# Design review: an antibody Fv against Cas8b1/Cst1

The target is the type I-B CRISPR-associated protein Cas8b1/Cst1 from a Gammaproteobacteria bacterium, possibly a single domain of it.

Target sequence: MKEKYEGSCHCGKVRFEAELDPADALVCDCSICTKKGVVIGRLDEEDFTLLTPLEELTLYQFNKRIAKHYFCPVCGIHTFNRPRSAPERWVVNLRCLAGIDLAAIEPQQIHGSQLD

Starting Fv: VH: QVQLQQSDAELVKPGASVKISCKASGYTSTNNIAHWAKQKPEQGLEWIGYILFTDGYTKYNEKFKGKATLTADKSSSTAYMQLNSLTSEDSAVYFCKRGTKGHWGQGTTLTVSS VL: DIQMTQSPASLSVSVGETVTITCRASENIIRDLAWYQQKQGKSPQLLVYAASRLKDGVPSRFSGSGSGTQYSLKINSLQSEDFGSYYCQHTYISPRTFGGGTRLEIK

Computed backbone of the complex, before any changes:
């Protein structure tokens, strides 16, 4: 069921809100997602509200610099990104959402390593 | 409510170029993408590409690289598509779509005739 | 490129009937699928996004379903205003290809 969640990094500097259904959770086998250890939720622009100014986050880009990966500048936690496959959308780190029980969810595997 | 206005129908000669506009009213900053599609009679819809207003990033269907050039003016909330080296195969209705939830313009009919 | 195979190409039905239109993607599109309605001489209008979510204002007689490579649009108790063309489109990766369309006609 689609619900609104509050999200943050570990230290609390980065704060956001995400409206999503945890049943739609994904894991990706691409190198950046594997190294993040992330369980992702994909959002449209209207489902995501950033409460911390975006320019205060650390941005990481690589290769063709299409995806935009955002990290807390203090605690280093990955919070959300613009995905390469759909840069108009947001992807959030579901581990950052308050009140979500990821152990109760079976994320669908996607093979991002095969998309490039 | 969001309203999209595309530029008027065009009748042009082969080899010419045309620039089609798509202006939005009532948009917020959360609606910063324009997609373009082509529709010929009996052939359905073809996706041409998109442009992001935030930084001008474009992505094209490979079929339309070199044919279409997408630009955007954030201050006027207007997206543009230029079509070059026109042939009769370019005769179609061209639509813009703004936002992730699919607001479409009314379409612009392009007729390329000798 | 991901191919979208839409069926049927046309369908002749009466008001009050239930209609199902299908789209098959050549690859898993992880529910990144939209359905559009297009009336004669008009632009397409979004009905369903993310495979199963109705756009605000779309009547509840419309429903989308599916996952992986198989998706459907269902219209329960068809109304006279539902006649026209229907298209699916995947929104997963570029190019964002459309299905070939389904013309829904009054019988």
């Amino acid at each position: 069921m689609k619900e609104k969640y509050e999200g943050s990094c570990h230290c609390g500097k980065v704060r956001f809100e995400a409206e999503l259904d945890p049943a739609d959770a994904l894991v990706c086998d691409c190198s950046i997602c594997t190294k993040k250890g992330v369980v992702i939720g994909r959002l449209d622009e209207e489902d995501f509200t950033l409460l911390t100014p975006l320019e205060e986050l650390t941005l990481y880009q690589f290769n063709k610099r299409i995806a935009k990966h955002y990290f807390c500048p203090v605690c280093g936690i990955h919070t959300f990104n613009r995905p390469r496959s759909a840069p108009e959308r947001w992807v959030v780190n579901l581990r950052c959402l308050a009140g979500i029980d990821l152990a109760a969810i079976e994320p669908q595997q996607i093979h991002g390593s095969q998309l490039d | 409510q969001v309203q999209l206005q595309q530029s008027d129908a065009e009748l042009v000669k082969p080899g010419a170029s045309v620039k089609i506009s798509c202006k939005a009213s009532g948009y917020t900053s959360t609606n910063n993408i324009a997609h373009w599609a082509k529709q010929k009679p009996e052939q359905g819809l073809e996706w041409i590409g998109y442009i992001l207003f935030t930084d001008g990033y474009t992505k094209y269907n490979e079929k339309f690289k070199g044919k279409a050039t997408l630009t955007a003016d954030k201050s006027s909330s207007t997206a543009y598509m230029q079509l070059n080296s026109l042939t009769s195969e370019d005769s179609a209705v061209y639509f813009c779509k703004r936002g992730t939830k699919g607001h479409w313009g009314q379409g612009t009919t392009l007729t390329v005739s000798s | 490129d991901i191919q979208m195979t839409q069926s049927p190409a046309s369908l002749s039905v009466s008001v009050g009937e239930t209609v199902t239109i299908t789209c098959r993607a050549s690859e898993n599109i992880i529910r990144d699928l939209a359905w559009y309605q297009q009336k004669q001489g008009k632009s397409p209008q979004l009905l369903v996004y993310a495979a199963s979510r109705l756009k605000d204002g779309v009547p509840s007689r419309f429903s989308g379903s599916g996952s992986g490579t198989q998706y459907s649009l269902k219209i329960n108790s068809l109304q006279s205003e539902d006649f026209g063309s229907y298209y699916c489109q995947h929104t997963y990766i570029s190019p964002r290809t459309f299905g070939g369309g389904t013309r829904l006609e009054i019988k």

Binder residues are marked HC (heavy chain) or LC (light chain), and unmarked residues belong to the target. Numbering is sequential along each chain. All structures and binding outcomes here come from computation, not measurement.

The site is highly charged. At the start, the HC loops meet acidic Asp44, Glu46 and Glu88, along with Pro87 and Lys68. The LC loops meet basic Arg42, Arg89 and Lys2, along with Asp24, Glu88 and Ile110. Each variant is built on and compared with the template, meaning the best design so far.

1. LC p.Arg53Asn replaces a CDR-L2 arginine that lies against Lys2 and forms a salt bridge with Asp24. The predicted result for binding is a gain over the template, and the swap is carried forward. LC Asn53 gives up the salt bridge but stays against Lys2 and hydrogen-bonds to its backbone. Elsewhere, HC Lys101 pairs with Glu19, LC Asn28 bonds to Gln108, and LC Ile30 trades Ile110 for Leu26. A neutral amide probably makes a better neighbour for Lys2 than another positive charge does.

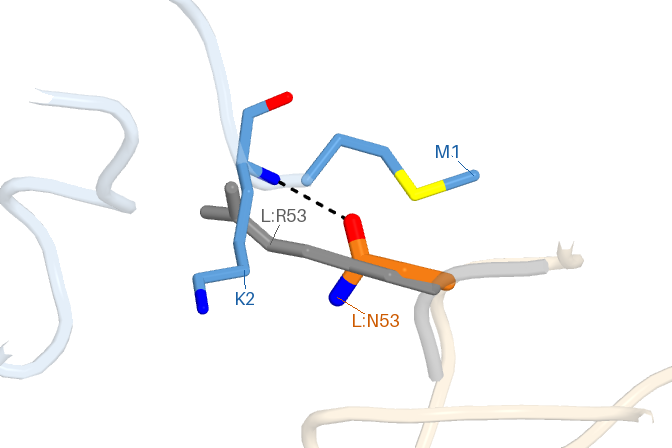
LC p.Arg53Asn with the old binder laid onto the new pose, showing the old side chain in gray, the new one in orange, and target Met1 and Lys2 in blue. Throughout, dashed lines are the polar contacts of just the one model drawn; the description keeps to bonds found in a majority of the models.

2. LC p.Asp32Thr removes a CDR-L1 carboxylate that bridges Arg42 and Arg89. With it in place, the binder is expected to bind far worse, and the template stands. The complex cannot be modelled reliably, so there are no new contacts to read. The likely cost is the loss of a negative charge shared by two target arginines.

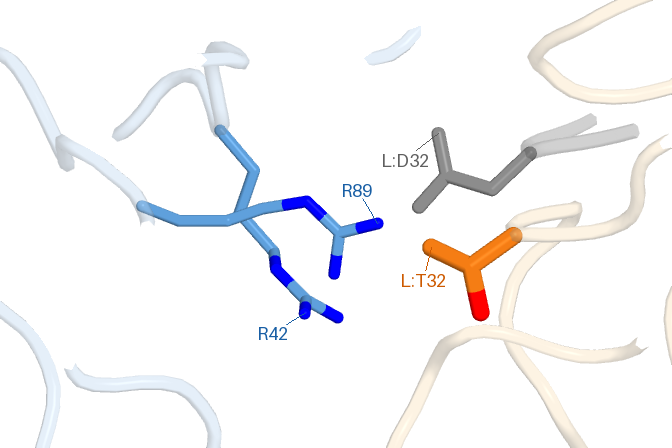
LC p.Asp32Thr, with target Arg42 and Arg89.

3. LC p.Asn53Gly removes the side chain that touches Lys2 and bonds to its backbone. Here, predicted binding gets worse, so LC Asn53 stays. The glycine makes no lasting contact, and the HC Lys101 salt bridge to Glu19 and the LC Thr91 backbone bond to Arg89 also disappear. This suggests that the asparagine contributes something of its own, beyond the removal of arginine's charge.

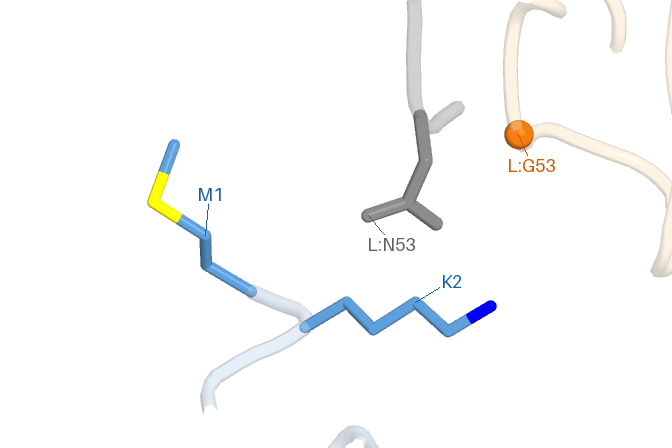
LC p.Asn53Gly, with target Met1 and Lys2.

4. LC p.Arg31Glu reverses the charge of a CDR-L1 residue paired with Asp24. The swap sharply decreases predicted affinity and is dropped. No dependable pose emerges, but a glutamate facing Asp24 would presumably turn attraction into repulsion. Although the neighbouring LC Asp32 faces arginines, the charge that suits it does not appear to suit the whole loop.

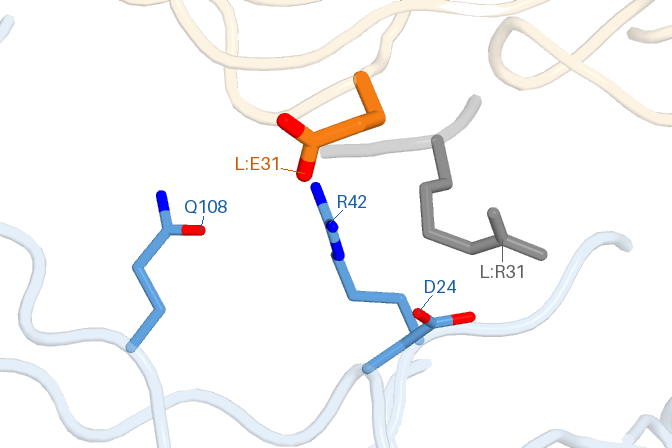
LC p.Arg31Glu, with target Asp24, Arg42 and Gln108.

5. LC p.Asp32Tyr puts an aromatic ring in place of the acid that pairs with Arg42 and Arg89. In modelled binding, this variant is far inferior to the template and is set aside. The ring rests against both arginines, but the salt bridges are gone, as is the bond from LC Asn53 to the Lys2 backbone. Touching these arginines seems a poor substitute for balancing their charge.

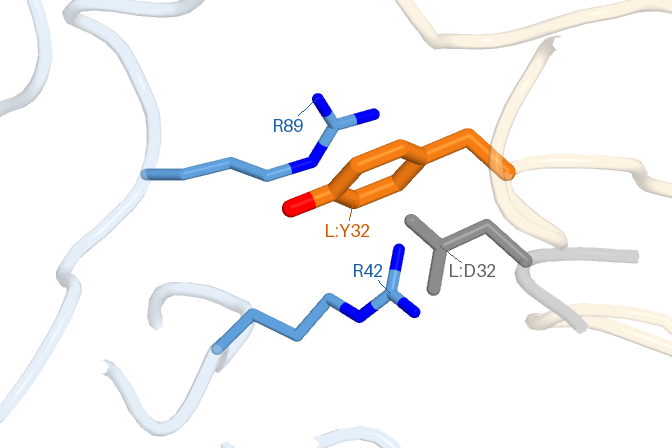
LC p.Asp32Tyr, with target Arg42 and Arg89.

6. LC p.Ile30Leu/p.Tyr49Arg changes a CDR-L1 residue and a framework residue. LC Ile30 touches Leu26 and Arg42, with a backbone hydrogen bond to the latter, while LC Tyr49 lies against Lys2. The computed result is rough parity with the template, and neither swap is kept. LC Leu30 retains the old contacts and adds Ile110. LC Arg49 forms salt bridges with Asp44, Glu46 and Asp47 but sits near the positive Lys2. The pose shifts, and HC Tyr50 and HC Leu52 lose Glu88. These costs may cancel the new salt bridges, though the two swaps cannot be judged separately.

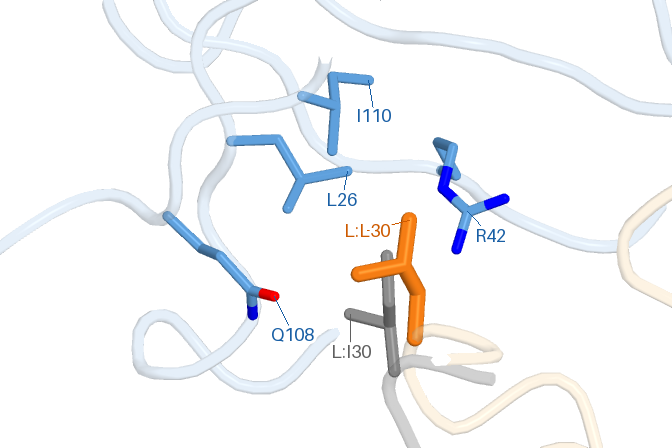
LC p.Ile30Leu, with target Leu26, Arg42, Gln108 and Ile110.

7. HC p.Lys101Arg alters a CDR-H3 lysine that pairs with Glu19 and Asp47, touches Glu46 and bonds to it through the backbone. With arginine in place, the binder is expected to bind better, and this becomes the template. HC Arg101 keeps the Asp47 and Glu46 contacts and exchanges Glu19 for packing and a salt bridge at Asp44, despite approaching Lys2. HC Leu52 gains Pro87 and HC Tyr57 gains Ile66, while HC Tyr50 loses Glu88. The broad guanidinium group plausibly spans the clustered acids better than a lysine amine can.

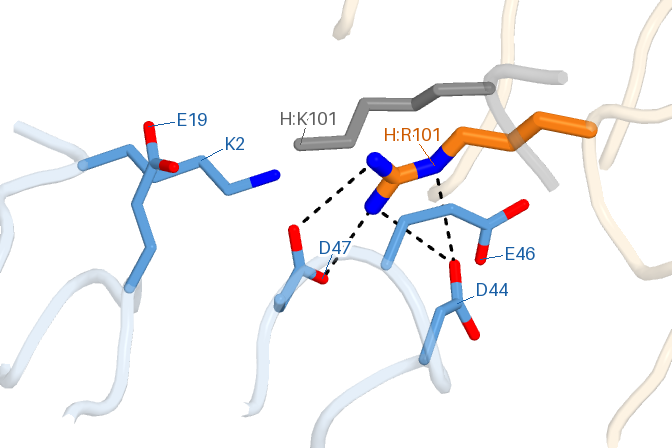
HC p.Lys101Arg, with target Lys2, Glu19, Asp44, Glu46 and Asp47.

8. LC p.Asp32Asn/p.Tyr49Leu neutralises the partner of Arg42 and Arg89 and replaces a tyrosine that now only grazes Lys2 and Asp44. Predicted binding gets much worse, and both swaps are discarded. There is no trustworthy pose to inspect. Asparagine has nearly the shape of aspartate, so the lost charge is the main suspect given variants 2 and 5, but LC Leu49 may share the blame.

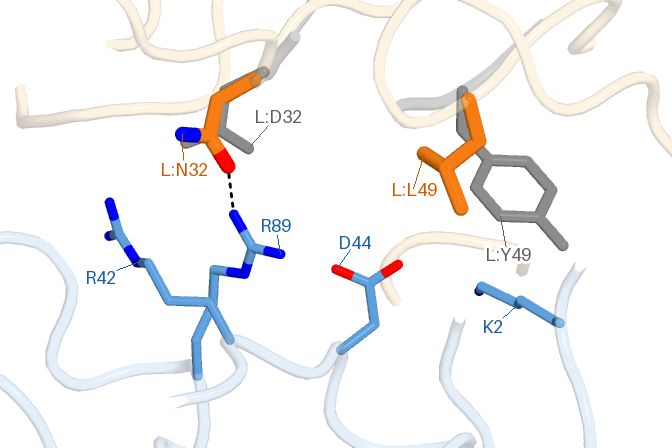
LC p.Asp32Asn/p.Tyr49Leu, with target Lys2, Arg42, Asp44 and Arg89.

9. LC p.Ile93Val/p.Arg96Gln changes CDR-L3, where the isoleucine brushes Ser85 and the arginine forms a salt bridge with Glu88. The pair decreases predicted affinity and is not kept. LC Val93 has no stable contact, and LC Gln96 holds Glu88 by a neutral hydrogen bond. Losing the charge pair is a reasonable explanation, although neither swap is tested alone.

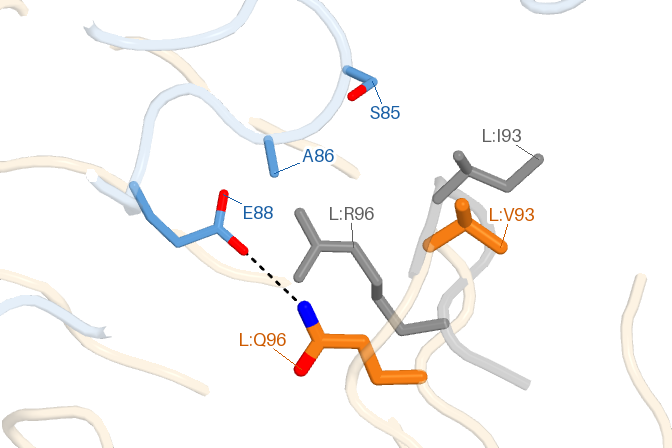
LC p.Ile93Val/p.Arg96Gln, with target Ser85, Ala86 and Glu88.

10. HC p.Leu52Phe enlarges a CDR-H2 side chain that rests on Pro87 and Glu88. In computed binding, the variant is far inferior to the template, so HC Leu52 remains. Phenylalanine touches the same two residues, and the contacts do not explain the drop. A rigid ring may simply fit this loop less well.

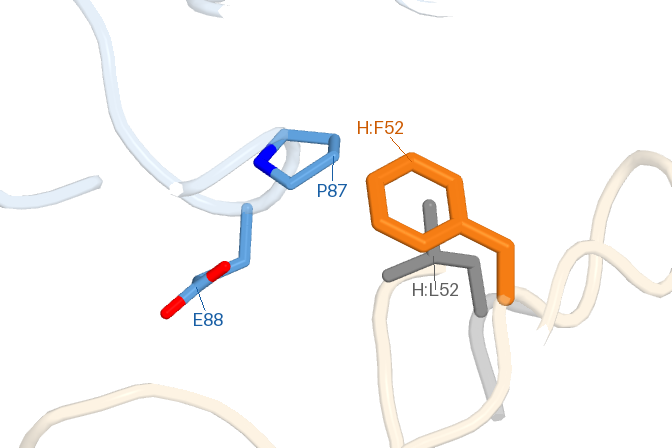
HC p.Leu52Phe, with target Pro87 and Glu88.

11. HC p.Tyr57Gly removes the CDR-H2 ring that covers Ile66 and Pro87. The predicted result is a loss of binding relative to the template, which is retained. Glycine holds no steady contact and the pose shifts. HC Leu52 leaves Pro87 and HC Arg101 loses its bridge to Asp44, though HC Tyr50 recovers Glu88. The ring probably supplies nonpolar packing that also helps seat the heavy chain.

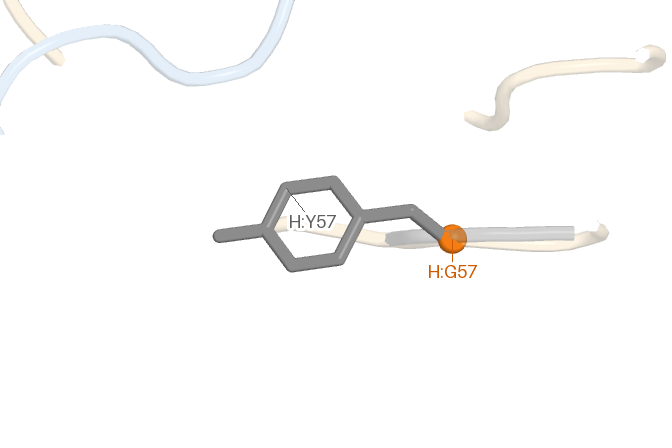
HC p.Tyr57Gly, with the old binder laid onto the new pose and no target residue near enough to draw.

12. HC p.Thr100Asn / LC p.Ile30Val changes both chains. HC Thr100 touches Asp44, while LC Ile30 now touches Arg42 and Ile110 and keeps its backbone bond to Arg42. With both swaps, the binder is expected to bind better, and both enter the template. HC Asn100 hydrogen-bonds to Asp44 and Glu88, and HC Arg101 trades its backbone bond to Glu46 for a salt bridge. LC Val30 preserves the Arg42 contacts and meets Leu26 instead of Ile110. An amide linking two acids is an attractive explanation, but the credit belongs to the pair.

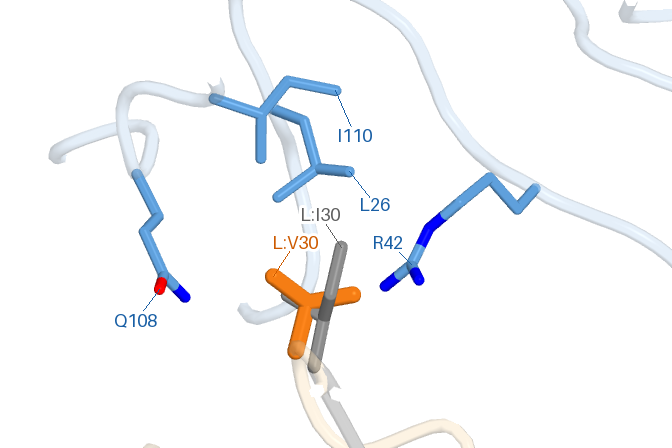
LC p.Ile30Val, with target Leu26, Arg42, Gln108 and Ile110.

13. LC p.Asp32Gln substitutes a longer, neutral amide for the acid bridging Arg42 and Arg89. Modelled binding gets far worse, and the aspartate stays. LC Gln32 makes only a hydrogen bond to Arg89, and LC Val30 loses its hold on Arg42. New bonds from LC Thr91 and LC Tyr92 to these arginines apparently cannot compensate. Like the other swaps at this position, this one points to a need for negative charge.

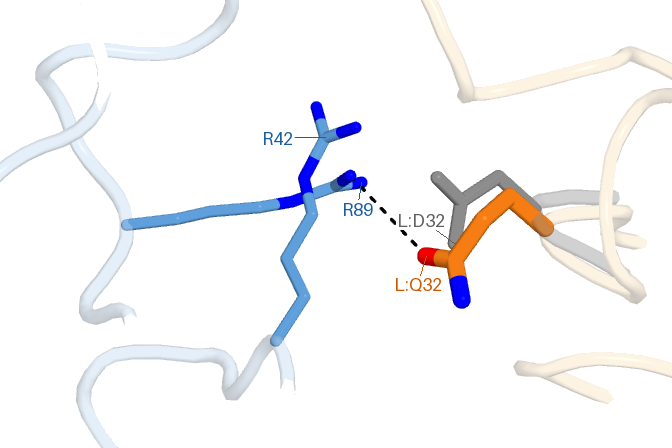
LC p.Asp32Gln, with target Arg42 and Arg89.

14. HC p.Tyr57Ser / LC p.Arg96Ser replaces both the ring on Ile66 and Pro87 and the arginine paired with Glu88. The change decreases predicted affinity and is not adopted. HC Ser57 only skims Lys68, while LC Ser96 hydrogen-bonds to Glu88. HC His35 and HC Tyr50 gain contact with Glu88, but HC Leu52 loses Pro87 and Glu88, and HC Asn100 loses its bond to Asp44. Lost packing and lost charge could both contribute, in line with variants 9 and 11.

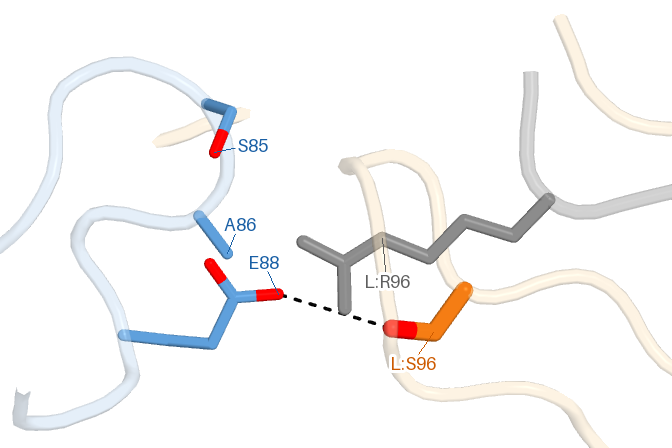
LC p.Arg96Ser, with target Ser85, Ala86 and Glu88.

15. HC p.Asn100Leu exchanges the amide bonded to Asp44 and Glu88 for a hydrocarbon of similar size. In predicted binding, the variant is far inferior to the template and is rejected. Leucine touches both acids without hydrogen-bonding to either, and HC Arg101 loses its bridge to Glu46. Covering carboxylates without offering a donor, which both asparagine and threonine carry, is probably costly.

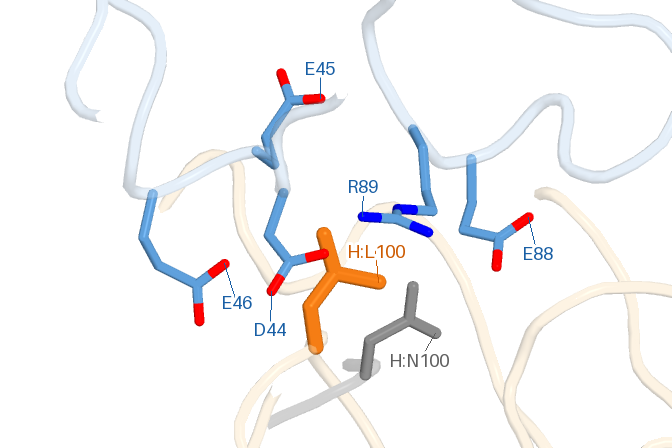
HC p.Asn100Leu, with target Asp44, Glu45, Glu46, Glu88 and Arg89.

The best design is variant 12, which carries HC p.Thr100Asn/p.Lys101Arg and LC p.Ile30Val/p.Arg53Asn. It is predicted to bind far better than the starting Fv, and its interface is modelled with confidence.

Final Fv: VH: QVQLQQSDAELVKPGASVKISCKASGYTSTNNIAHWAKQKPEQGLEWIGYILFTDGYTKYNEKFKGKATLTADKSSSTAYMQLNSLTSEDSAVYFCKRGNRGHWGQGTTLTVSS VL: DIQMTQSPASLSVSVGETVTITCRASENIVRDLAWYQQKQGKSPQLLVYAASNLKDGVPSRFSGSGSGTQYSLKINSLQSEDFGSYYCQHTYISPRTFGGGTRLEIK

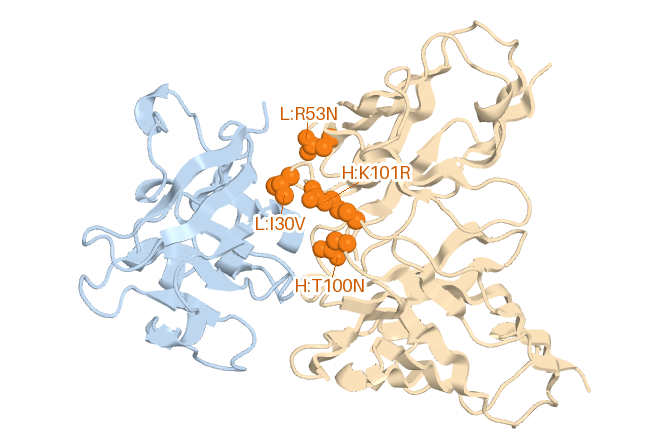
The final complex, with the target in pale blue, the binder in pale orange, and side chains that differ from the start as orange spheres.

The predictions favor a binder that matches this target's charges patch by patch. The best-supported requirement is aspartate at LC 32, facing Arg42 and Arg89, with arginine next door at LC 31 for Asp24. The acidic cluster of Asp44, Glu46 and Asp47 favors arginine over lysine at HC 101. Beside it, a hydrogen-bond donor such as HC Asn100 links Asp44 to Glu88. Arginine at LC 96 also appears useful against Glu88, though that evidence comes only from paired swaps.

Around these charges, the predictions favor HC Leu52 and HC Tyr57 for packing near Pro87, and a neutral amide at LC 53 for the Lys2 backbone. LC 30 seems to accept several aliphatic side chains, each preserving the backbone bond to Arg42. The changes to avoid are a neutral residue at LC 32, an acid at LC 31, leucine at HC 100, phenylalanine at HC 52, and glycine at HC 57 or LC 53.